A nanobody against bacterial ribosomal protein bL21

Our target was bL21, a protein of the large bacterial ribosomal subunit: MFAIIRTGGKQYRVAQNDTLLVEKLDAKEGDTVKFDDVLFAEGGKKASVIGKVVSQLRADKILIMKKKRRKHYKRTIGHRQHLTKVEITEVKSA

The starting nanobody was: QVQLVESGGGLVQVGGSLRLSCVVSGSISRIIMMGWYRQAPGKRREMVADIDDNDFIFYAGSVKGRFTISRDNAKKTSYLQMNNVKPEDTGVYYCRLISYSYYWGQGTQVTVSS

Folding the sequences together gives this model.
């Protein structure tokens, strides 16, 4: 069974045991979260998509400029994003 | 504002039963999910049971078949019936509400003794 949810302005097709990276959710590692914005759910009108927070992630943007005799070396690695890794534990509809 | 008040905690013998209650007071527009978490000393808080606004019910594997969650929407109350309790059920039990925001109760101690 699958559903389509919207969270953080993005859509995800989800099934039980899927792992997602979504915009930060205000919950702690191990907590249950519910995705309330279900756009579609296989098998019924009522749908509940439940996840468990695996980790809270943060990527910092780091601009590292190395200047040696060759000055054209520039690298941009990462940018600051606040993401939550969630395992989908339940997809129910009726 | 919104407050969660737990009751029913205490001392219970192994194999016994205990019923926890959580009453939501204050102005809330919508109850999305009510549930129970627990925390034993030195461990992370873990989900025990949840019931959502579609009346779907979710249990931790360690309590499935022994614990029953229910709710009374008119009273804005959730209940956790704990049967056949085990020493590992000892801990502080927290009521959790998902509404506009996430709300937590103060916790009630459950101690299972032999």
């Amino acid at each position: 069974m699958f559903a389509i949810i919207r969270t953080g302005g993005k859509q995800y097709r989800v099934a039980q045991n899927d792992t997602l990276l979504v915009e930060k959710l205000d919950a702690k590692e191990g907590d249950t979260v519910k995705f309330d914005d279900v756009l579609f759910a296989e098998g019924g009108k009522k749908a509940s998509v439940i996840g468990k927070v695996v980790s809270q992630l943060r990527a910092d943007k780091i601009l590292i400029m190395k200047k040696k005799r060759r000055k054209h070396y520039k690298r941009t690695i990462g940018h600051r994003q606040h993401l939550t890794k969630v395992e989908i534990t339940e997809v129910k509809s009726a | 504002q919104v407050q969660l008040v737990e009751s029913g905690g205490g001392l219970v013998q192994v194999g016994g039963s205990l019923r926890l209650s959580c009453v939501v007071s204050g102005s809330i527009s919508r109850i999305i999910m009510m549930g129970w978490y627990r925390q034993a000393p030195g461990k992370r808080r873990e989900m025990v049971a949840d019931i959502d606004d579609n009346d779907f019910i979710f249990y931790a594997g360690s309590v499935k078949g022994r614990f029953t969650i229910s709710r009374d929407n008119a009273k804005k109350t959730s209940y956790l019936q704990m049967n056949n309790v085990k020493p590992e059920d000892t801990g502080v039990y927290y009521c959790r509400l998902i509404s506009y925001s996430y709300y937590w109760g103060q916790g009630t101690q459950v101690t299972v003794s032999s």

The site was a patch of target strands and loops, taking in the stretch from Asp26 to Asp36, Lys46 to Ile50, and Lys92 and Ala94. Its many charged side chains surrounded a few nonpolar ones, such as Val33 and Ile50. The nanobody met it with all three binding loops, the CDRs, and part of its framework.

All the structures and binding effects here are model predictions, so experiments might tell a different story. Numbering runs sequentially along each chain, without an antibody scheme. Every change was in the binder, and the partners I name for its residues belong to the target. Each mutant was built on the best design so far, which I call the reference.

We began with Arg30Lys, Ile57Thr and Phe58Met. In CDR1, Arg30 formed a salt bridge with the target's Asp36. In CDR2, the Ile57 backbone hydrogen-bonded to Lys92, and Phe58 lay against Ile50, Glu90 and Lys92. The predicted verdict was a gain, and this mutant became the reference.

Lys30 kept the salt bridge, Thr57 had no lasting partner, and Met58 touched only Ile50. Elsewhere, the binder's Ile32 reached Asp36, its Met33 touched Thr32, and its Asp50 hydrogen-bonded to Thr32, while Asn54 and Phe56 lost some contacts. The binder may have settled differently on the strands, but no single change can take the credit.

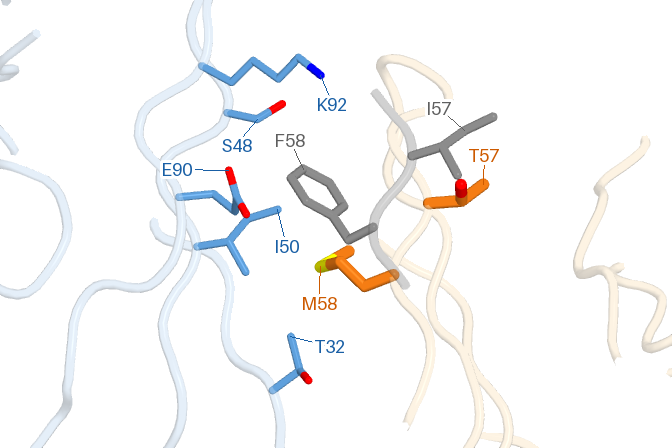
Phe58Met and Ile57Thr near the target's Ile50, Glu90 and Lys92, with old side chains gray, new ones orange and target residues blue. Only one of the repeated predictions is pictured each time, with dashes for its possible hydrogen bonds; some don't hold up in repeat predictions, and the text doesn't count them.

Next came Phe56Asn and Arg96Ala. Phe56 rested against Ile50, Glu90 and Lys92, and Arg96, in CDR3, hydrogen-bonded to the Thr32 backbone. With these changes, predicted binding came out far weaker than for the reference. The mutant could not be placed reliably on the target. Losing a broad ring, a hydrogen-bond donor or both could explain that.

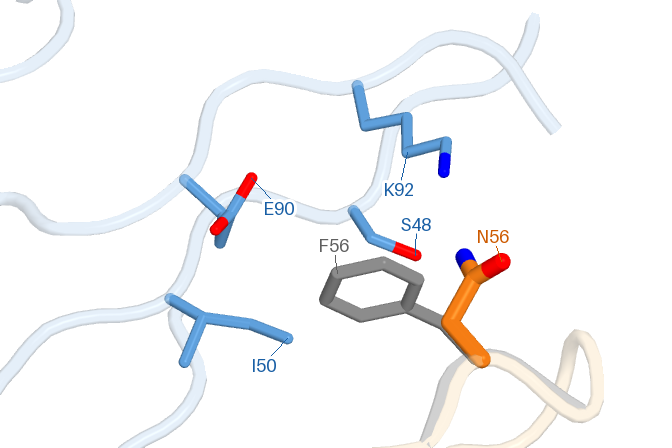
Phe56Asn overlaid on the reference pose, near target Ile50, Glu90 and Lys92.

Then we had Ile28Ser, Asn54Asp and Tyr102Ser. Ile28 had no regular partner, Asn54 hydrogen-bonded to Ser48 and touched Ala94, and Tyr102 lay against Asp26 and Val33. When it came to this trio, modelled binding got much worse. No dependable complex emerged. Serine could hardly cover Val33 as a ring did, and a charge at 54 may have been costly to bury.

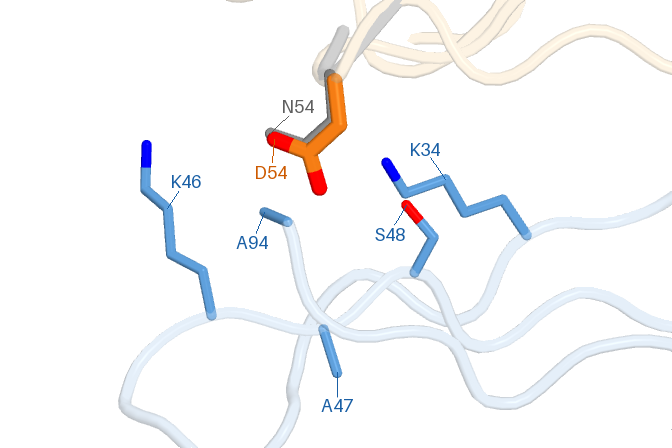
Asn54Asp overlaid on the reference pose, near target Lys46, Ser48 and Ala94.

Phe56Ile and Met58Phe altered neighbors that both touched the target's Ile50, with Phe56 also reaching Glu90 and Lys92. This binder was predicted to grip the target far worse. Ile56 lay against Lys92, Ser93 and Ala94, while Phe58 regained its starting contacts. The binder's Thr57 made a backbone hydrogen bond to Lys92, and its Met33 left Thr32. The arrangement resembled the starting one, so I suspect the missing ring at 56, although the contacts alone did not explain so large a loss.

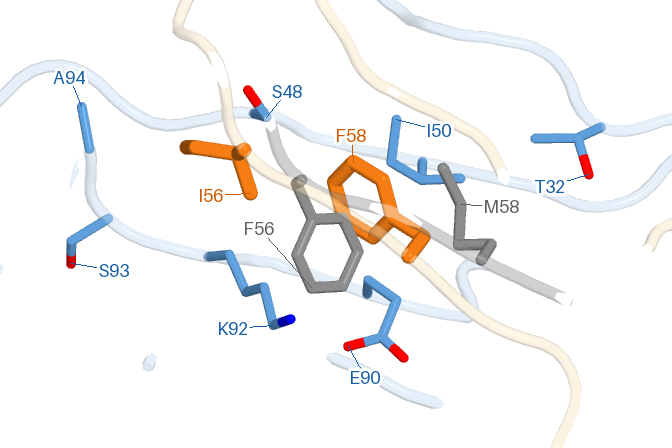
Phe56Ile and Met58Phe near target Ile50, Glu90, Lys92 and Ala94.

Another mutant combined Asp52Arg, Phe56Tyr and Tyr102Leu. Asp52 formed a salt bridge with Lys34 and a hydrogen bond with Ser48. Phe56 still touched Ile50, Glu90 and Lys92, and Tyr102 touched Asp26 and Val33. The changes made predicted binding much weaker, leaving the position of the binder uncertain. Putting a positive charge opposite Lys34 was the likeliest problem.

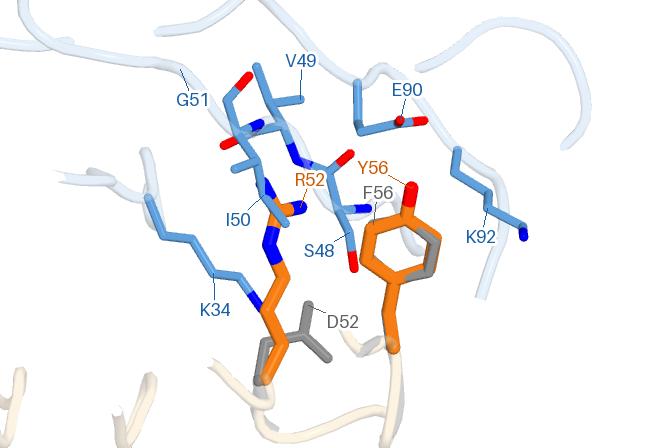
Asp52Arg and Phe56Tyr overlaid on the reference pose, near target Lys34, Ser48 and Lys92.

We turned to Asn54Phe and Ser101Arg. Asn54 had its hydrogen bond to Ser48 and its contact with Ala94, while Ser101 had no stable partner. In simulations of the complex, this mutant was predicted to bind more favorably than the reference, and it took over that role, keeping the earlier changes at 30, 57 and 58.

Phe54 spread across Lys46, Ala47, Ser48 and Ala94, and Arg101 stayed unengaged. Small side chains and the hydrocarbon stem of a lysine can make a good bed for a ring, which plausibly outweighed the lost hydrogen bond. Still, a longer-range effect of the arginine could not be excluded.

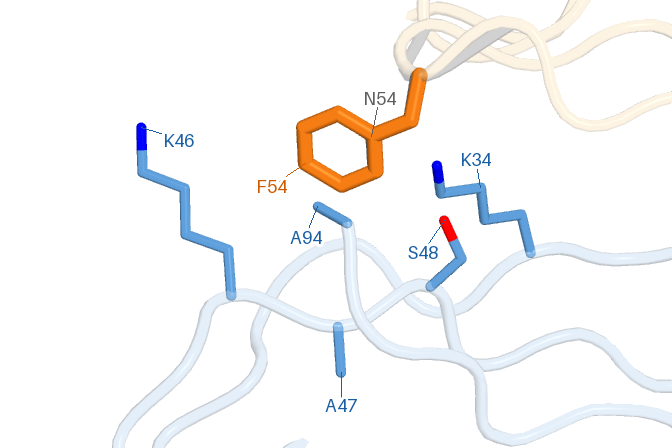
Asn54Phe near target Lys46, Ala47, Ser48 and Ala94.

On that background came Ile32Leu, Met33Ala and Phe54Ile. The binder's Ile32 touched Lys34 and Asp36, Met33 spanned Thr32, Lys34 and Ile50, and Phe54 covered the patch from Lys46 to Ser48, along with Ala94. The computed verdict was a large loss, with no trustworthy placement. Shrinking both Met33 and Phe54 probably removed too much nonpolar surface.

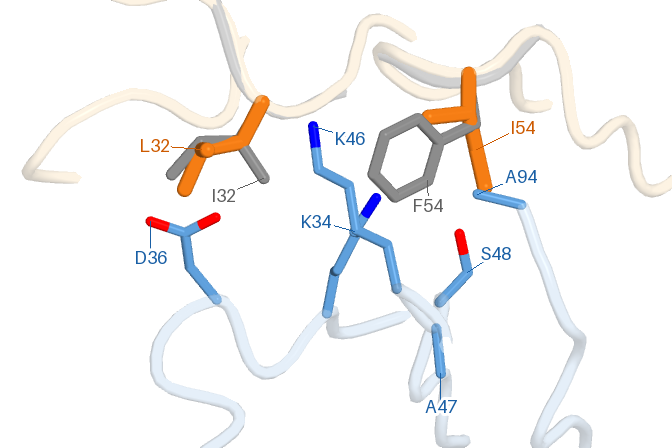
Phe54Ile and Ile32Leu overlaid on the reference pose, near target Lys34, Asp36, Ser48 and Ala94.

Arg96Leu and Ile98Thr both fell in CDR3. Arg96 hydrogen-bonded to the Thr32 backbone, whereas Ile98 only grazed Thr32, Val33 and Lys34. Predicted binding came out far weaker than for the reference, and the complex was poorly defined. A leucine side chain cannot donate a hydrogen bond, which may have mattered more than disturbing the light contact at 98.

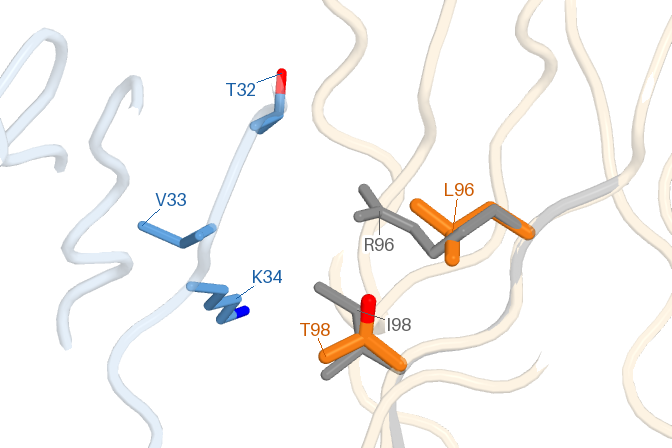
Ile98Thr and Arg96Leu overlaid on the reference pose, near target Thr32, Val33 and Lys34.

Phe54Asn, Phe56Ile and Met58Asn all fell in CDR2. Phe54 lay on its patch around Ser48, Phe56 now touched only Lys92, and Met58 touched Ile50. Here, modelled binding got much worse, with no convincing fit. Asparagine at 54 had been tolerated earlier, so suspicion fell on the other changes, or on stripping so much hydrophobic surface at once.

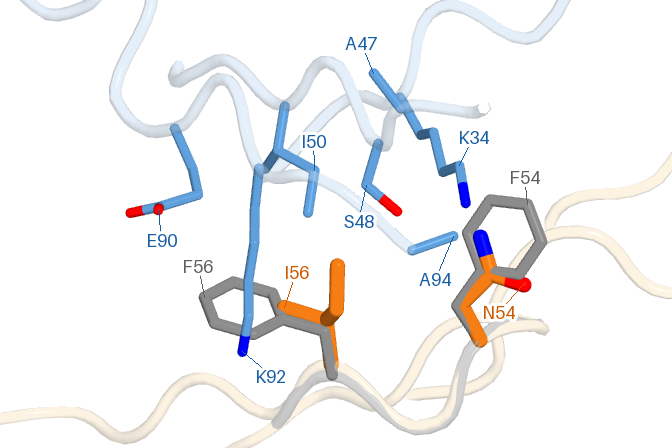
Phe56Ile and Phe54Asn overlaid on the reference pose, near target Ser48, Ile50, Lys92 and Ala94.

Met33Asp and Phe56Lys replaced the methionine over Thr32, Lys34 and Ile50 and the ring against Lys92. This binder was expected to grip the target far worse, and its orientation was unresolved. Aspartate might have paired with Lys34, but would be a poor cover for Ile50, and lysine at 56 risked repelling Lys92.

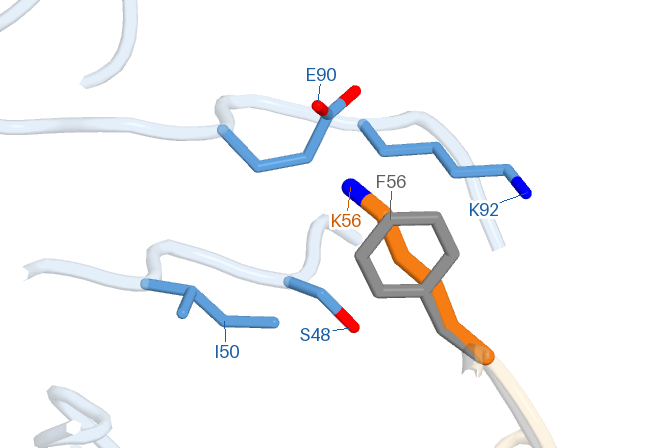
Phe56Lys overlaid on the reference pose, near target Ile50, Glu90 and Lys92.

Next were Ile32Leu, Met58Tyr and Arg96Lys. The old residues touched Lys34 and Asp36, rested on Ile50, and hydrogen-bonded to the Thr32 backbone, respectively. Together, the changes made predicted binding much weaker.

Leu32 kept Asp36 but lost Lys34. Tyr58 touched Ile50 and Glu90 and hydrogen-bonded to Ser48, Lys96 preserved the backbone bond, and the binder's Tyr102 reached Ala27. These contacts gave no clear reason for the drop, a reminder that new contacts need not mean a better design.

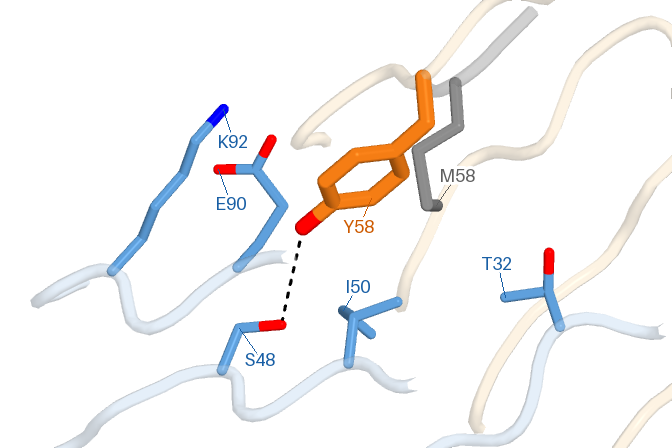
Met58Tyr near target Ser48, Ile50 and Glu90.

Asp50Phe, Phe54Tyr and Tyr102Leu followed. The binder's Asp50 hydrogen-bonded to Thr32, Phe54 covered the Ser48 patch, and Tyr102 touched Val33. In simulations, this mutant was predicted to bind far less favorably than the reference and found no reliable position. Trading a small polar partner of Thr32 for a bulky ring was one possible cause, so the result said little about tyrosine at 54.

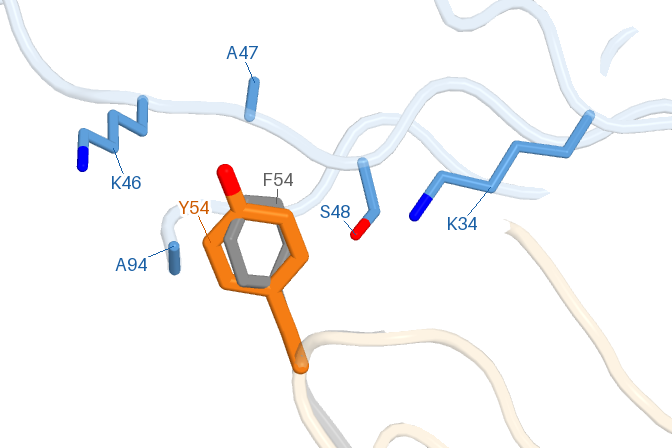
Phe54Tyr overlaid on the reference pose, near target Lys46, Ala47, Ser48 and Ala94.

Phe54Ile and Phe56Trp replaced the ring over Lys46, Ala47, Ser48 and Ala94 and the ring beside Lys92. The predicted verdict was a large loss. Trp56 still touched Lys92, but Ile54 reached only Ala94. A short, branched side chain apparently could not span that patch, though the larger tryptophan may also have fitted poorly.

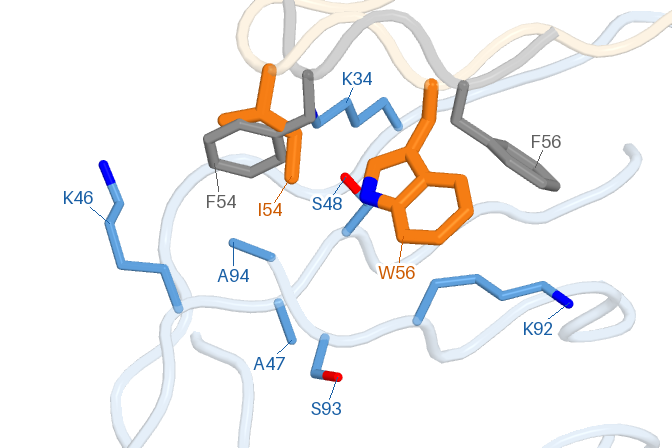
Phe54Ile and Phe56Trp near target Lys46, Ser48, Lys92 and Ala94.

Met33Phe and Asp50Ser altered residues that both met the target's Thr32, with Met33 also reaching Lys34 and Ile50. Computed binding came out far weaker than for the reference, with no credible arrangement of the pair. A rigid ring may not follow the surface as methionine does, and serine may be too short to replace the aspartate's hydrogen bond.

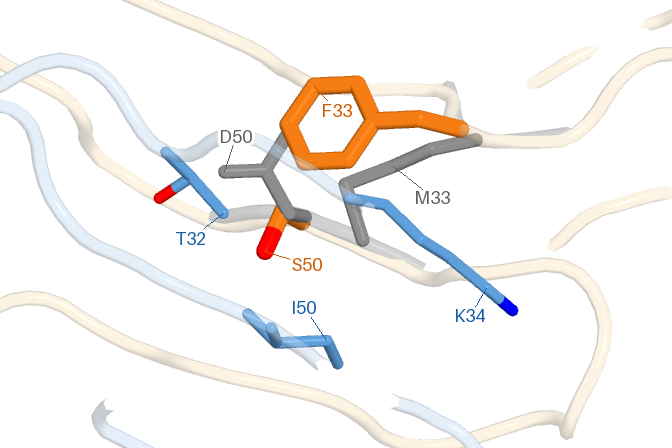
Met33Phe and Asp50Ser overlaid on the reference pose, near target Thr32, Lys34 and Ile50.

Asp50Tyr and Arg96Phe replaced residues that each hydrogen-bonded to the target's Thr32. When it came to this pair, predicted binding got much worse, and the binder could not be located with any certainty. Two bulky rings probably suited this polar spot poorly.

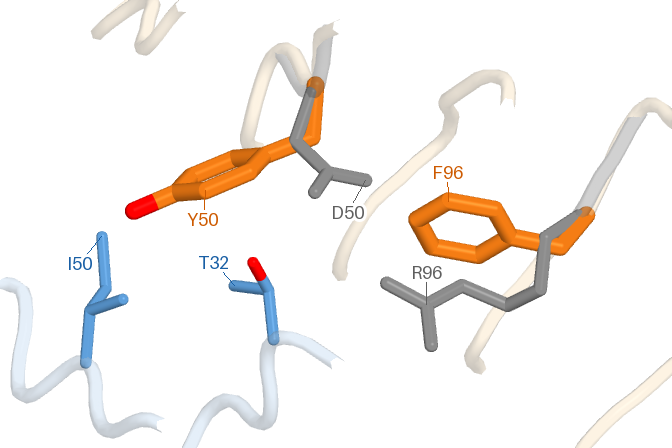
Asp50Tyr and Arg96Phe overlaid on the reference pose, near target Thr32 and Ile50.

Then came Lys30His, Asp50Tyr and Ile98Tyr. Lys30 paired with Asp36, Asp50 hydrogen-bonded to Thr32, and Ile98 brushed Thr32, Val33 and Lys34. This binder was predicted to grip the target worse.

His30 lost the salt bridge, while Tyr98 hydrogen-bonded to Asp36 and the binder's Tyr102 to the Lys34 backbone. Tyr50 touched Thr32 without a hydrogen bond and lay against the target's Ile50, which Met33 and Met58 both left. The new bonds seemingly did not repay those losses. Tyrosine at 50 could at least be accommodated here, which pointed toward Arg96Phe in the previous mutant.

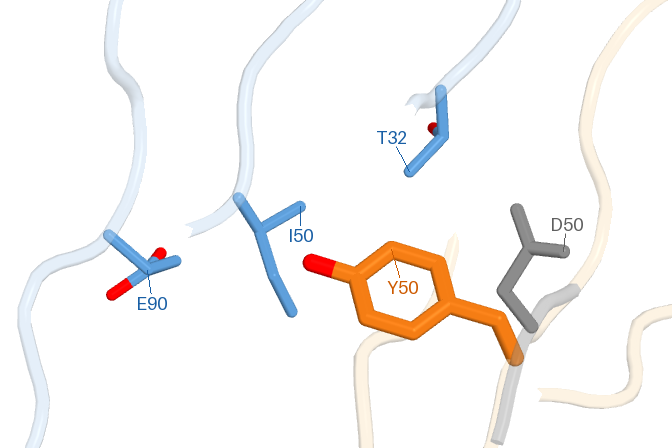
Asp50Tyr near target Thr32, Ile50 and Glu90.

We also had Met33Gln and Asp53Gln. Met33 spanned Thr32, Lys34 and Ile50, and Asp53 formed a salt bridge with Lys34 while sitting near the like-charged Asp36. The changes made modelled binding much weaker and left the complex in doubt. Any relief from repulsion was presumably outweighed by losing the salt bridge or making position 33 polar.

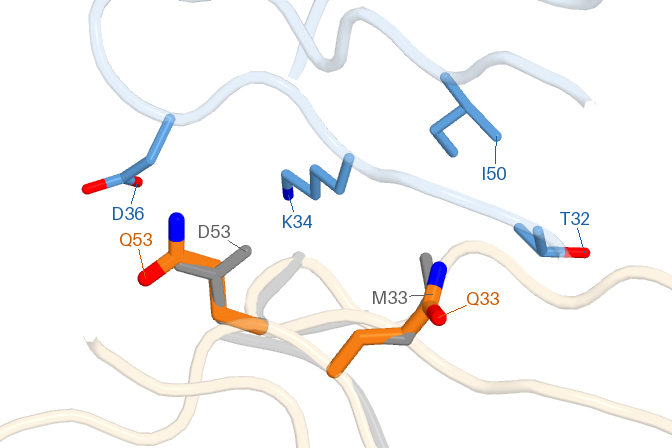
Met33Gln and Asp53Gln overlaid on the reference pose, near target Lys34, Asp36 and Ile50.

Asp52Asn, Phe56His and Arg96Tyr replaced the partner of Lys34 and Ser48, the ring against Lys92, and the donor to the Thr32 backbone. In simulations, this mutant was expected to bind far less favorably than the reference, and no placement was persuasive. Asparagine could not keep a salt bridge, but any of the changes might have contributed.

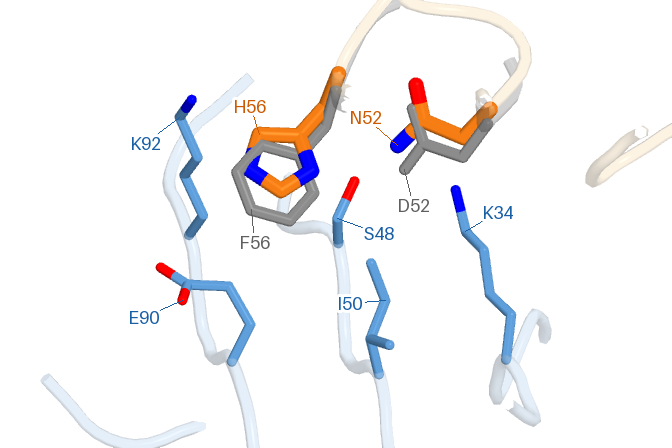
Asp52Asn and Phe56His overlaid on the reference pose, near target Lys34, Ser48 and Lys92.

The best design overall carried Arg30Lys, Asn54Phe, Ile57Thr, Phe58Met and Ser101Arg. It was predicted to bind better than the start, with a moderately confident interface. Its sequence was: QVQLVESGGGLVQVGGSLRLSCVVSGSISKIIMMGWYRQAPGKRREMVADIDDFDFTMYAGSVKGRFTISRDNAKKTSYLQMNNVKPEDTGVYYCRLISYRYYWGQGTQVTVSS

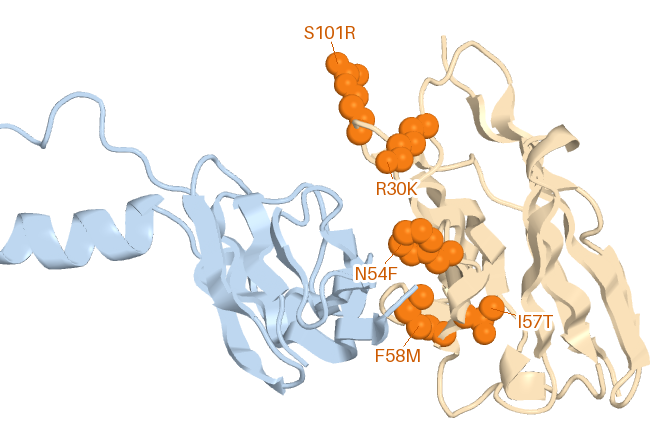
The whole final complex, with the target pale blue, the binder pale orange and side chains that differ from the start as orange spheres.

So what did this target want from a binder? Since changes always came in groups, these preferences are inferences. The predictions favored phenylalanine at 54 over the patch around Ser48, phenylalanine at 56 against Lys92, and flexible methionines at 33 and 58 on the target's Ile50. They also favored keeping the binder's Ile32 beside Lys34 and Tyr102 on Val33.

Among polar contacts, they favored aspartates at 52 and 53 facing Lys34, a positive side chain at 30 facing Asp36, and the binder's Asp50 and Arg96 hydrogen-bonding to Thr32. In the framework, Tyr37 bonded to the Thr32 backbone, and Arg44 and Arg45 paired with Glu29 and Asp31, though none was varied.

The predictions argued against positive charges facing the target's lysines, small or polar residues at the nonpolar contacts, and bulky rings in place of Thr32's polar partners. Even conservative changes at 56 and 96 appeared only in mutants predicted to bind far worse, so those residues looked best left alone.